# Side-chain edits in a minibinder against RimP

The target was ribosome maturation factor RimP from Mobiluncus: MTENSENTGNVDIAAEVSQLLAPTVTQLGLFLEKVCVKGSKNSRQVEIFLDLPAGSGEIGFERLEAASQEISRLMDSADPVEGKYNLEVSTLGAEHALDNPRLFVRAVGRDAEITVAGQKRVGRILAAGETDFTWEEDGKQETISFSALQSARTVVLFGTGNAPKKSVKTGRKNNRKS

The starting design was a minibinder of 69 residues: QNRFRLKIPLLEEEEEGIEIEEEEEEEKIDENGNVYLVIRVRYRTKFGIRYAEVIAYPDLGYYKIIFSN

Co-folded model of the target and the binder:
């Protein structure tokens, strides 16, 4: 008898979903970053996180839509999750956790917030290797080992060349009936 | 015209028998001041009624699509 049988089951489901989806995600030119499963039978949430496999940039909405369509079709066909569930497919976005060395490589050139020795620091990732990364803060460079890193995430800093709050944004509501 | 436009291709003509029954779009601002869009769609498929919710932060490159029954 296990006291966490639903969590163990969710981990098994996430692994099965990952195996199912990874080949198709790769064929679409994307990377399956993570699959998370939450909840219990008939109320599960299956969360699929997609990224680009390499280089700079982000997945646009059109590519996310196309991938989501294929993922939904595969999930329907293979039916790997017993009971009702919600399927969630998302990009990582400009601000996201940096949980592994691959994500640090993807984040080269970006601003980030890291925690080292209990202290939050904001700076820029200049390079990333297998065991460490090059960090720039206040005009100075530093090599930080992943083993010293407590947490990391990319951030968008206002005043660093980003201008997200322009008057050209569109506000609208649509009512459409079928 | 250079602004972000949302399409959900699996809701249009990707599967035989798909009909959009309701669609609603709302622009919102989160607690950090970021503008985002919420699009909610109720549609009919060969498997029954389904719902899709799109959450889009175009300025942050974050997009999420949630499918439910």
């Amino acid at each position: 008898m296990t006291e966490n049988s639903e969590n163990t089951g969710n981990v098994d489901i996430a692994a099965e979903v990952s195996q199912l989806l990874a080949p198709t995600v790769t064929q679409l030119g994307l990377f399956l970053e993570k699959v998370c499963v939450k909840g219990s039978k008939n109320s599960r949430q299956v969360e699929i996180f997609l990224d680009l496999p390499a280089g700079s940039g982000e997945i646009g909405f059109e590519r996310l839509e196309a991938a989501s369509q294929e993922i939904s079709r595969l999930m329907d066909s293979a039916d790997p999750v017993e009971g009702k569930y919600n399927l969630e497919v998302s990009t990582l976005g400009a601000e996201h956790a940096l949980d592994n060395p691959r994500l640090f490589v993807r984040a080269v050139g970006r601003d980030a917030e890291i925690t080292v020795a209990g202290q939050k620091r904001v700076g820029r990732i200049l390079a990333a290797g297998e065991t460490d990364f090059t960090w720039e803060e206040d005009g100075k460079q530093e090599t930080i080992s992943f083993s010293a890193l407590q947490s990391a995430r990319t951030v968008v800093l206002f005043g660093t060349g980003n201008a997200p709050k322009k008057s050209v944004k569109t506000g609208r509501k649509n009512n459409r009936k079928s | 015209q250079n602004r972000f436009r949302l399409k959900i291709p699996l809701l249009e003509e990707e599967e035989e028998g798909i009909e959009i029954e309701e669609e609603e779009e709302e622009e919102k601002i989160d607690e950090n001041g970021n503008v985002y869009l919420v699009i909610r769609v109720r549609y009919r498929t060969k498997f029954g009624i389904r719902y899709a919710e799109v959450i889009a932060y175009p300025d942050l490159g974050y997009y999420k699509i949630i499918f439910s029954n």

The site on the target comprised a helical face from F61 to D76, a strand from Y85 to T91, and nearby loops. The binder's fourth strand paired with that strand through backbone hydrogen bonds, while its first helix lay against the helical face. All structures and outcomes here were computed, and none was measured in a laboratory.

## E to S at position 21

The first candidate edited E21, a first-strand residue that grazed target R176 and K177. It ranked about level with the starting design and was set aside. The pose shifted and serine made no steady contact, suggesting that the glutamate had contributed little.

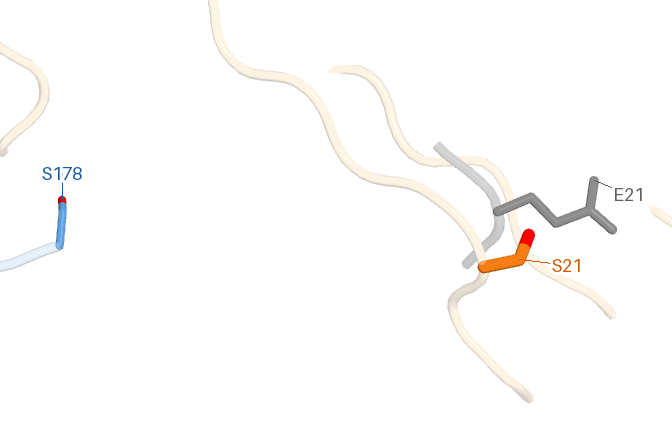
E to S at position 21 near target S178, with the old side chain gray, the new one orange and the target blue. Only one of the repeated predictions is pictured each time, with dashes for its possible hydrogen bonds; only those that persist from model to model count as bonds in the text.

## E to I at position 15

Binder E15, in a loop, only brushed target R73. Predicted binding was essentially unchanged, and the edit was dropped. Isoleucine found no steady partner. In a shifted pose, binder I8 and F47 packed on target F61 and D76 respectively, without evident benefit.

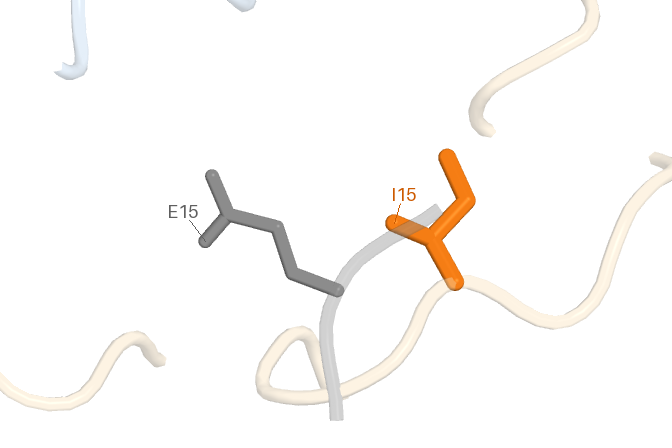
E to I at position 15, with the old binder laid onto the new pose and no target residue close enough to draw.

## D to Q at position 59

The binder's loop residue D59 had no steady target contact. Removing its charge was expected neither to help nor to hurt, so the starting design stayed. Glutamine was equally unengaged, which probably explained the tie.

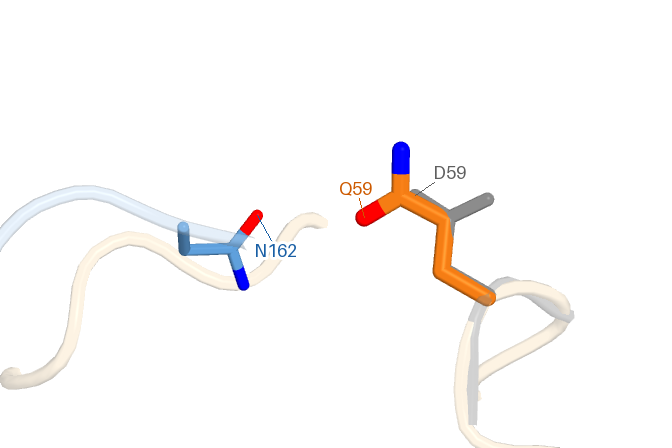
D to Q at position 59 near target N162, with the old binder laid onto the new pose.

## G to F at position 61

Binder G61, in the fourth strand, hydrogen-bonded through its backbone to target T91. This edit was predicted to improve binding, and the candidate became the current lead. Phenylalanine kept the bond and packed on target E58, although binder Y62 and K64 lost their packing on target S90 and E88. The ring probably covered the nonpolar stem of E58, which glycine could not reach, and may also have steadied the strand.

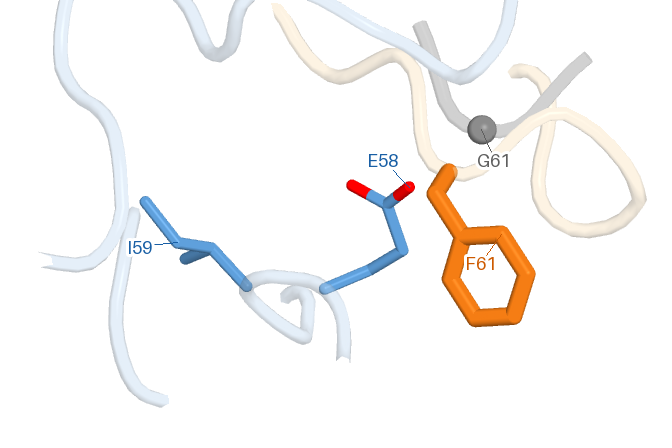
G to F at position 61, beside target E58 and I59.

## F to Y at position 61

The lead's F61 packed on target E58 and bonded to T91. With a hydroxyl added, the candidate ranked about the same and was not kept. Tyrosine preserved both interactions in a shifted pose, while binder K64 and I65 gained packing on target E88 and L64. Either ring apparently served.

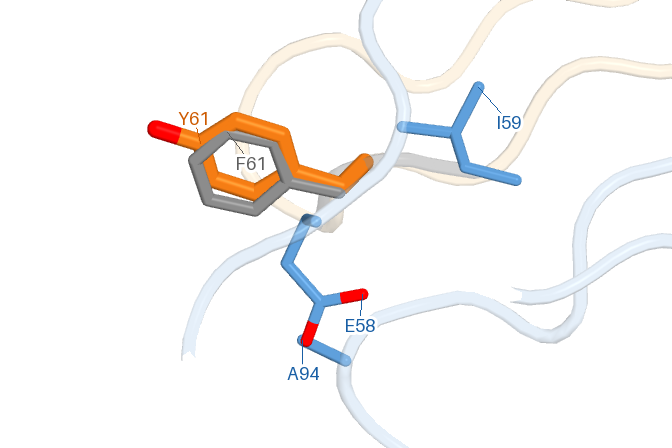
F to Y at position 61, with target E58, I59 and A94.

## L to F at position 6, E to D at 23, R to S at 50 and F to Y at 61

In the lead, helical L6 packed on target F61 and E65, and first-strand E23 had no steady partner. Binder R50, in the third strand, formed a salt bridge with target D76, and binder F61 met target E58 and T91. Expected affinity hardly moved, and the lead stood.

The pose shifted and binder F6 and S50 lost contact, while Y61 behaved as before. Binder D23 gained hydrogen bonds to target N174 and a salt bridge with R176. Gains may have offset losses, or the lost contacts may have mattered little.

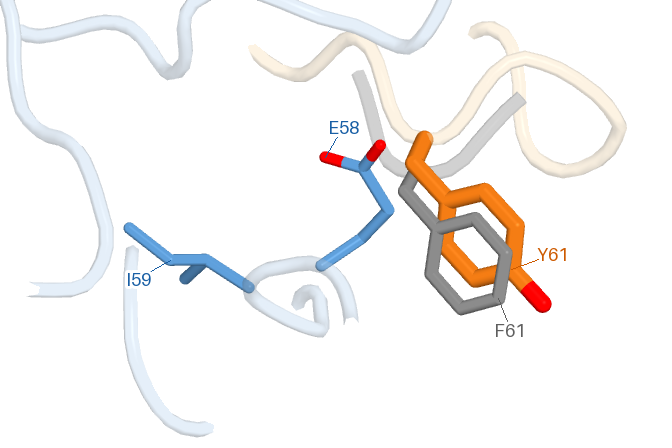
F to Y at position 61, next to target E58 and I59.

## L to I at position 6, I to L at 8, P to A at 9 and F to L at 47

In the binder's first helix, L6 packed on target F61 and E65, I8 made a backbone hydrogen bond to E65, and P9 grazed target Q69. Binder F47, in a loop, had no steady contact. The candidate came out ahead in the prediction, and all four edits passed into the current lead.

The pose shifted, leaving binder I6 and L8 without steady contacts. Binder A9 packed on target E65, the backbone of binder L10 bonded to the same glutamate, and binder L47 packed on target D76. The helix may have settled more comfortably against E65, but no edit could be credited individually.

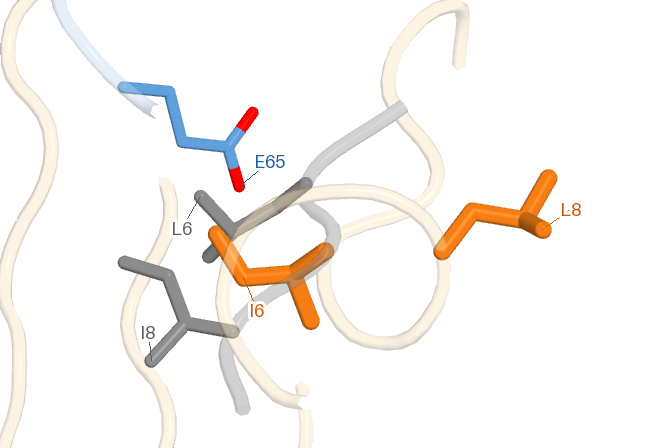
I to L at position 8 and L to I at position 6 near target E65, with the old binder laid onto the new pose.

## E to D at position 25, D to E at 59, Y to F at 62 and I to L at 65

Binder E25, in the first strand, and D59 lacked steady contacts. In the fourth strand, Y62 packed on target G93, while I65 packed on target F61, E65 and S68 and paired with the backbone of V89. These conservative edits were predicted to impair binding severely and were discarded.

The pose shifted, the acidic residues stayed unengaged, and binder F62 added packing on target S90. Binder L65 kept the backbone pairing but traded target S68 for L64. Leucine favors strands less than isoleucine does, a possible cause that this combination could not isolate.

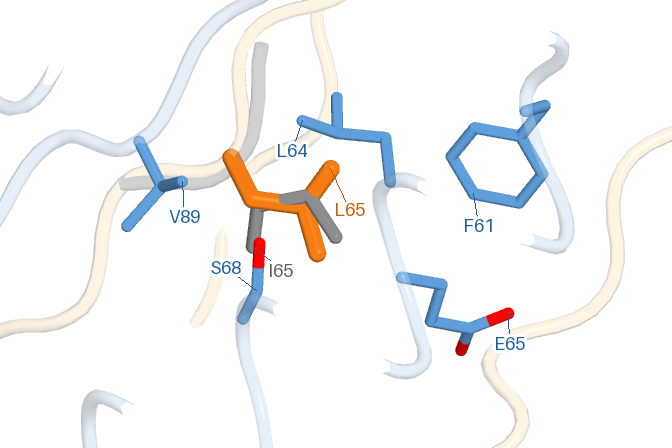
I to L at position 65, among target F61, L64, E65, S68 and V89.

## A to G at position 9, E to Q at 27, Y to N at 62 and I to F at 65

Binder A9 rested on target E65, first-strand E27 had no steady partner, Y62 lay on target G93, and I65 bridged the target's helix and strand. The candidate ranked far worse, leaving the lead in place.

In the shifted pose, binder G9 and L8 made backbone bonds to target E65, and binder L10 lost its own. Binder Q27 stayed free, N62 retained target G93, and F65 added target L64 to isoleucine's contacts. These contacts did not explain the drop, though glycine may have loosened the helix or phenylalanine crowded the interface.

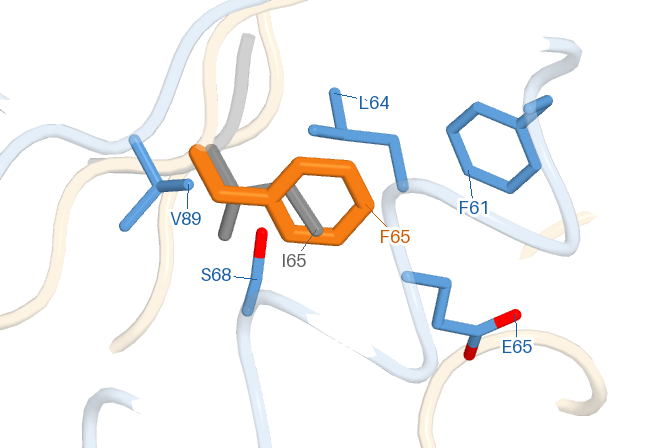
I to F at position 65, with target F61, L64, E65, S68 and V89.

## I to V at position 18

Binder I18 sat in a loop without steady target contact. Shortening it made no appreciable difference to predicted binding, and the edit was not retained. Although the pose shifted, valine also stayed clear, consistent with a position outside the interface.

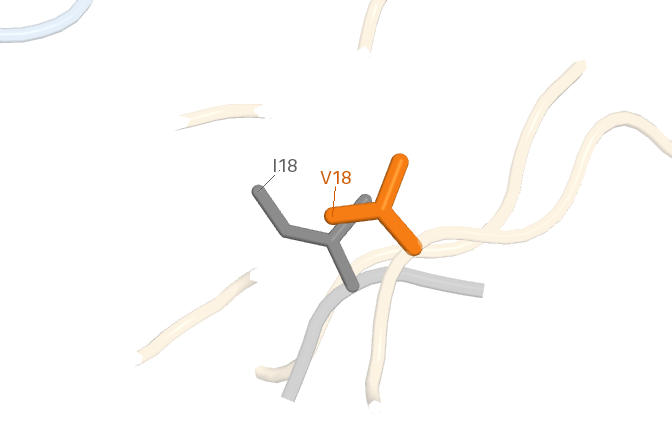
I to V at position 18, with no target residue near enough to draw.

## F to W at position 4, E to H at 27, R to F at 50 and V to A at 54

The lead's loop residue F4 and its E27 had no steady contacts. In the third strand, R50 paired with target D76 and V54 packed on target F61. The set was expected to reduce affinity sharply and was rejected.

The complex could not be placed with confidence, so new contacts were unknown. Losing the salt bridge seemed an insufficient explanation, since the candidate with serine at position 50 had held level. Reduced packing from alanine or the bulk of the new rings may have contributed.

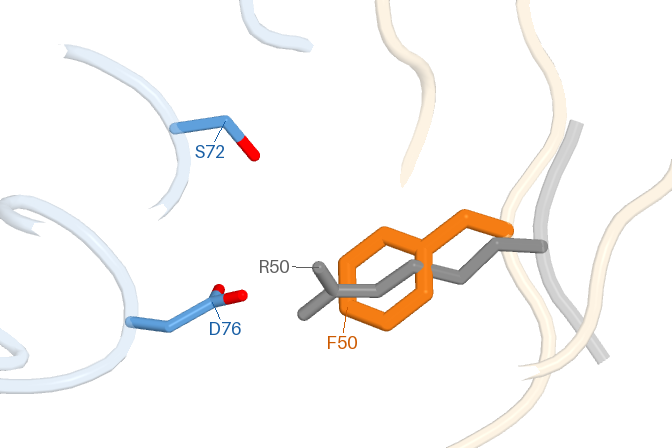
R to F at position 50 near target S72 and D76, with the candidate laid onto the earlier design's pose.

## F to L at position 4, L to R at 10, Y to W at 63 and I to L at 65

Binder F4 was unengaged, L10 bonded to target E65, and I65 met the target's helix and V89. Binder Y63, in the fourth strand, packed on target G60, F61, L64 and T91 and made backbone bonds with T91. This candidate came out far behind in the prediction and was abandoned.

The pose shifted and binder R10 lost contact. Yet binder L4 reached target F61, L65 added target L64, and Y62 gained target S90. Binder W63 kept tyrosine's contacts and also bonded to the backbone of target I59. Added contacts thus did not ensure a good fit, and the responsible edit remained uncertain.

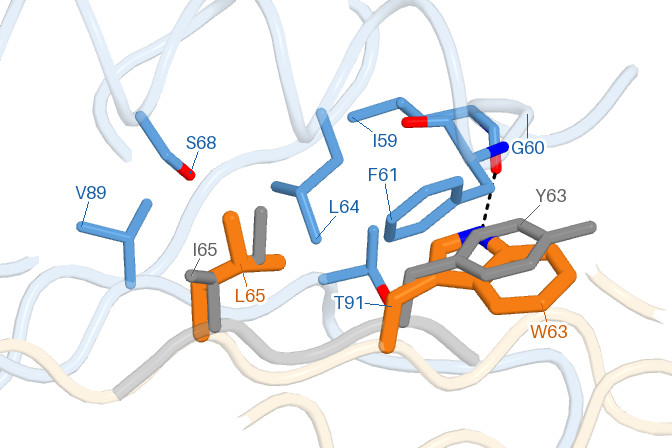
Y to W at position 63 and I to L at position 65, with target I59, G60, F61, L64, S68, V89 and T91.

## Y to F at position 63

Binder Y63 lay against target G60, F61, L64 and T91. Removing only its hydroxyl was expected to hurt greatly, so the lead kept tyrosine. Phenylalanine preserved the backbone bonds but no longer packed on T91, and the pose shifted. Tyrosine's exact shape and polar tip probably suited this niche, although the contact change was small for so large a drop.

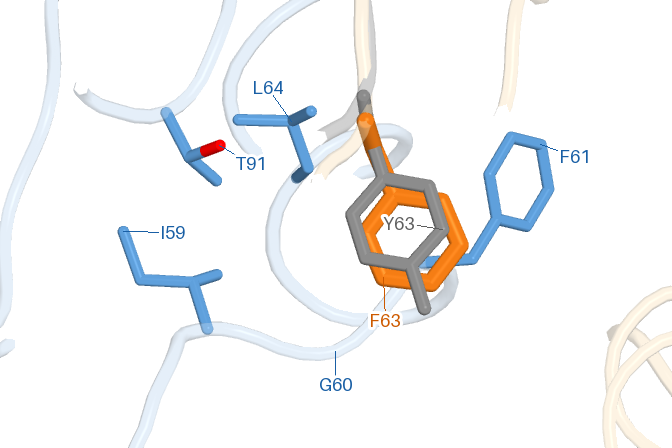
Y to F at position 63, surrounded by target I59, G60, F61, L64 and T91.

## E to S at position 27, K to E at 64, I to Y at 65 and N to K at 69

Binder E27 was free, while fourth-strand K64 packed on target E88 and S90 and formed a salt bridge with E88. Binder I65 lay against the target's helix and V89, and terminal N69 grazed target K84. The candidate ranked worse and was not carried forward.

In the shifted pose, binder E64 sat close to the like charge of target E88, though it paired with target K166. Binder S27 stayed free, Y65 added target L64, and Y57 and Y62 reached target P164. Binder K69 engaged target S72, Y85 and L87 and formed a salt bridge with D76. Repulsion or the bulk of tyrosine may have outweighed these gains.

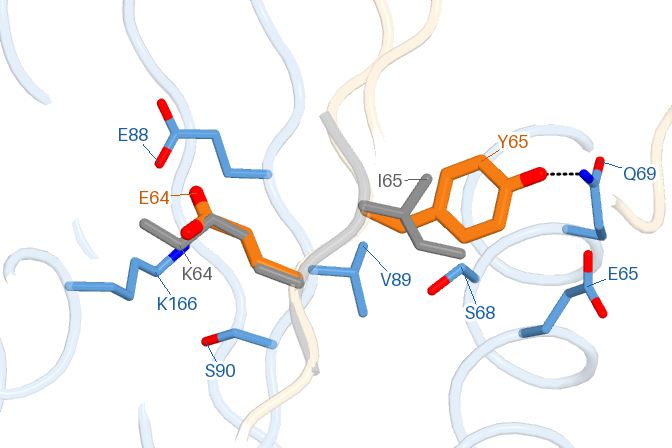
I to Y at position 65 and K to E at position 64, with target E65, S68, Q69, E88, V89, S90 and K166.

## F to L at position 4, A to P at 9, V to I at 54 and F to G at 61

Binder F4 had no steady partner, while A9, V54 and F61 packed on target E65, F61 and E58 respectively. The edits were predicted to impair binding, and the lead was retained.

The pose shifted, with binder L4 unengaged and P9 and I54 keeping their predecessors' partners. Binder E15 approached target E70 and paired with R73. Binder G61 kept its bond to target T91 but lost E58, a plausible cause given the earlier single edit there.

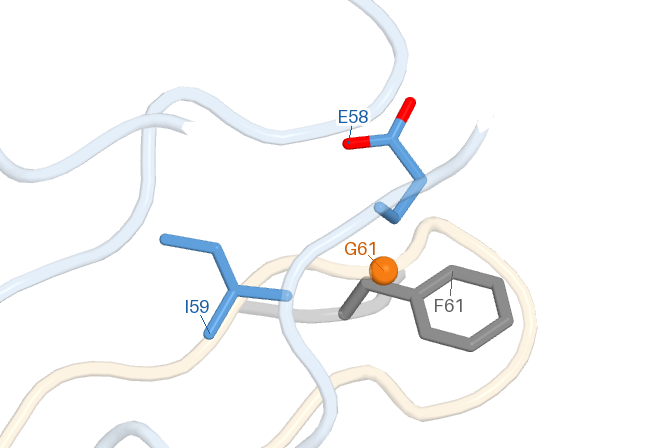
F to G at position 61, beside target E58 and I59.

## The resulting design

The best design overall had this sequence: QNRFRIKLALLEEEEEGIEIEEEEEEEKIDENGNVYLVIRVRYRTKLGIRYAEVIAYPDLFYYKIIFSN

It carried L to I at position 6, I to L at 8, P to A at 9, F to L at 47 and G to F at 61. It ranked far better than the start, with a confidently predicted interface.

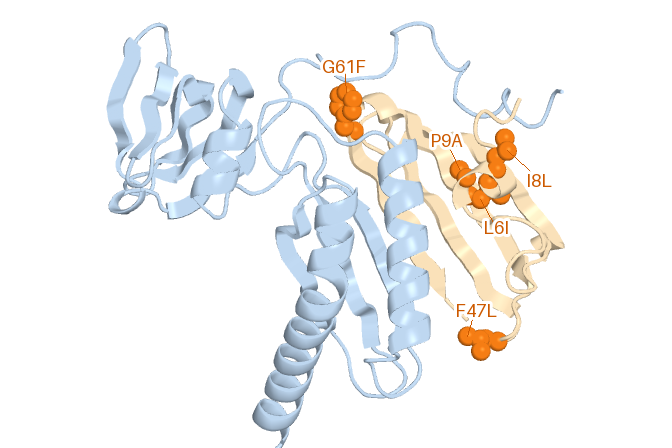
The whole final complex, with the target pale blue, the binder pale orange and side chains differing from the start as orange spheres.

## What the predictions favored

The binder's fourth strand carried the interface, with Y63, I65 and F67 pairing with the backbone of target T91, V89 and L87 and packing against the helical face. Single edits most clearly favored an aromatic ring at binder position 61, over target E58, and tyrosine over phenylalanine at 63. Isoleucine at 65 seemed preferable, since every candidate with leucine or an aromatic residue there fell behind, though always alongside other edits.

More tentatively, the predictions favored binder K64 opposite target E88, V54 against target F61, A9 and the L10 backbone at target E65, and L47 near target D76. They argued against glycine at binder position 61, an acid at 64, and extra bulk at 63 or 65 merely to add contacts. Single edits at peripheral positions 15, 18, 21 and 59 offered no predicted gain.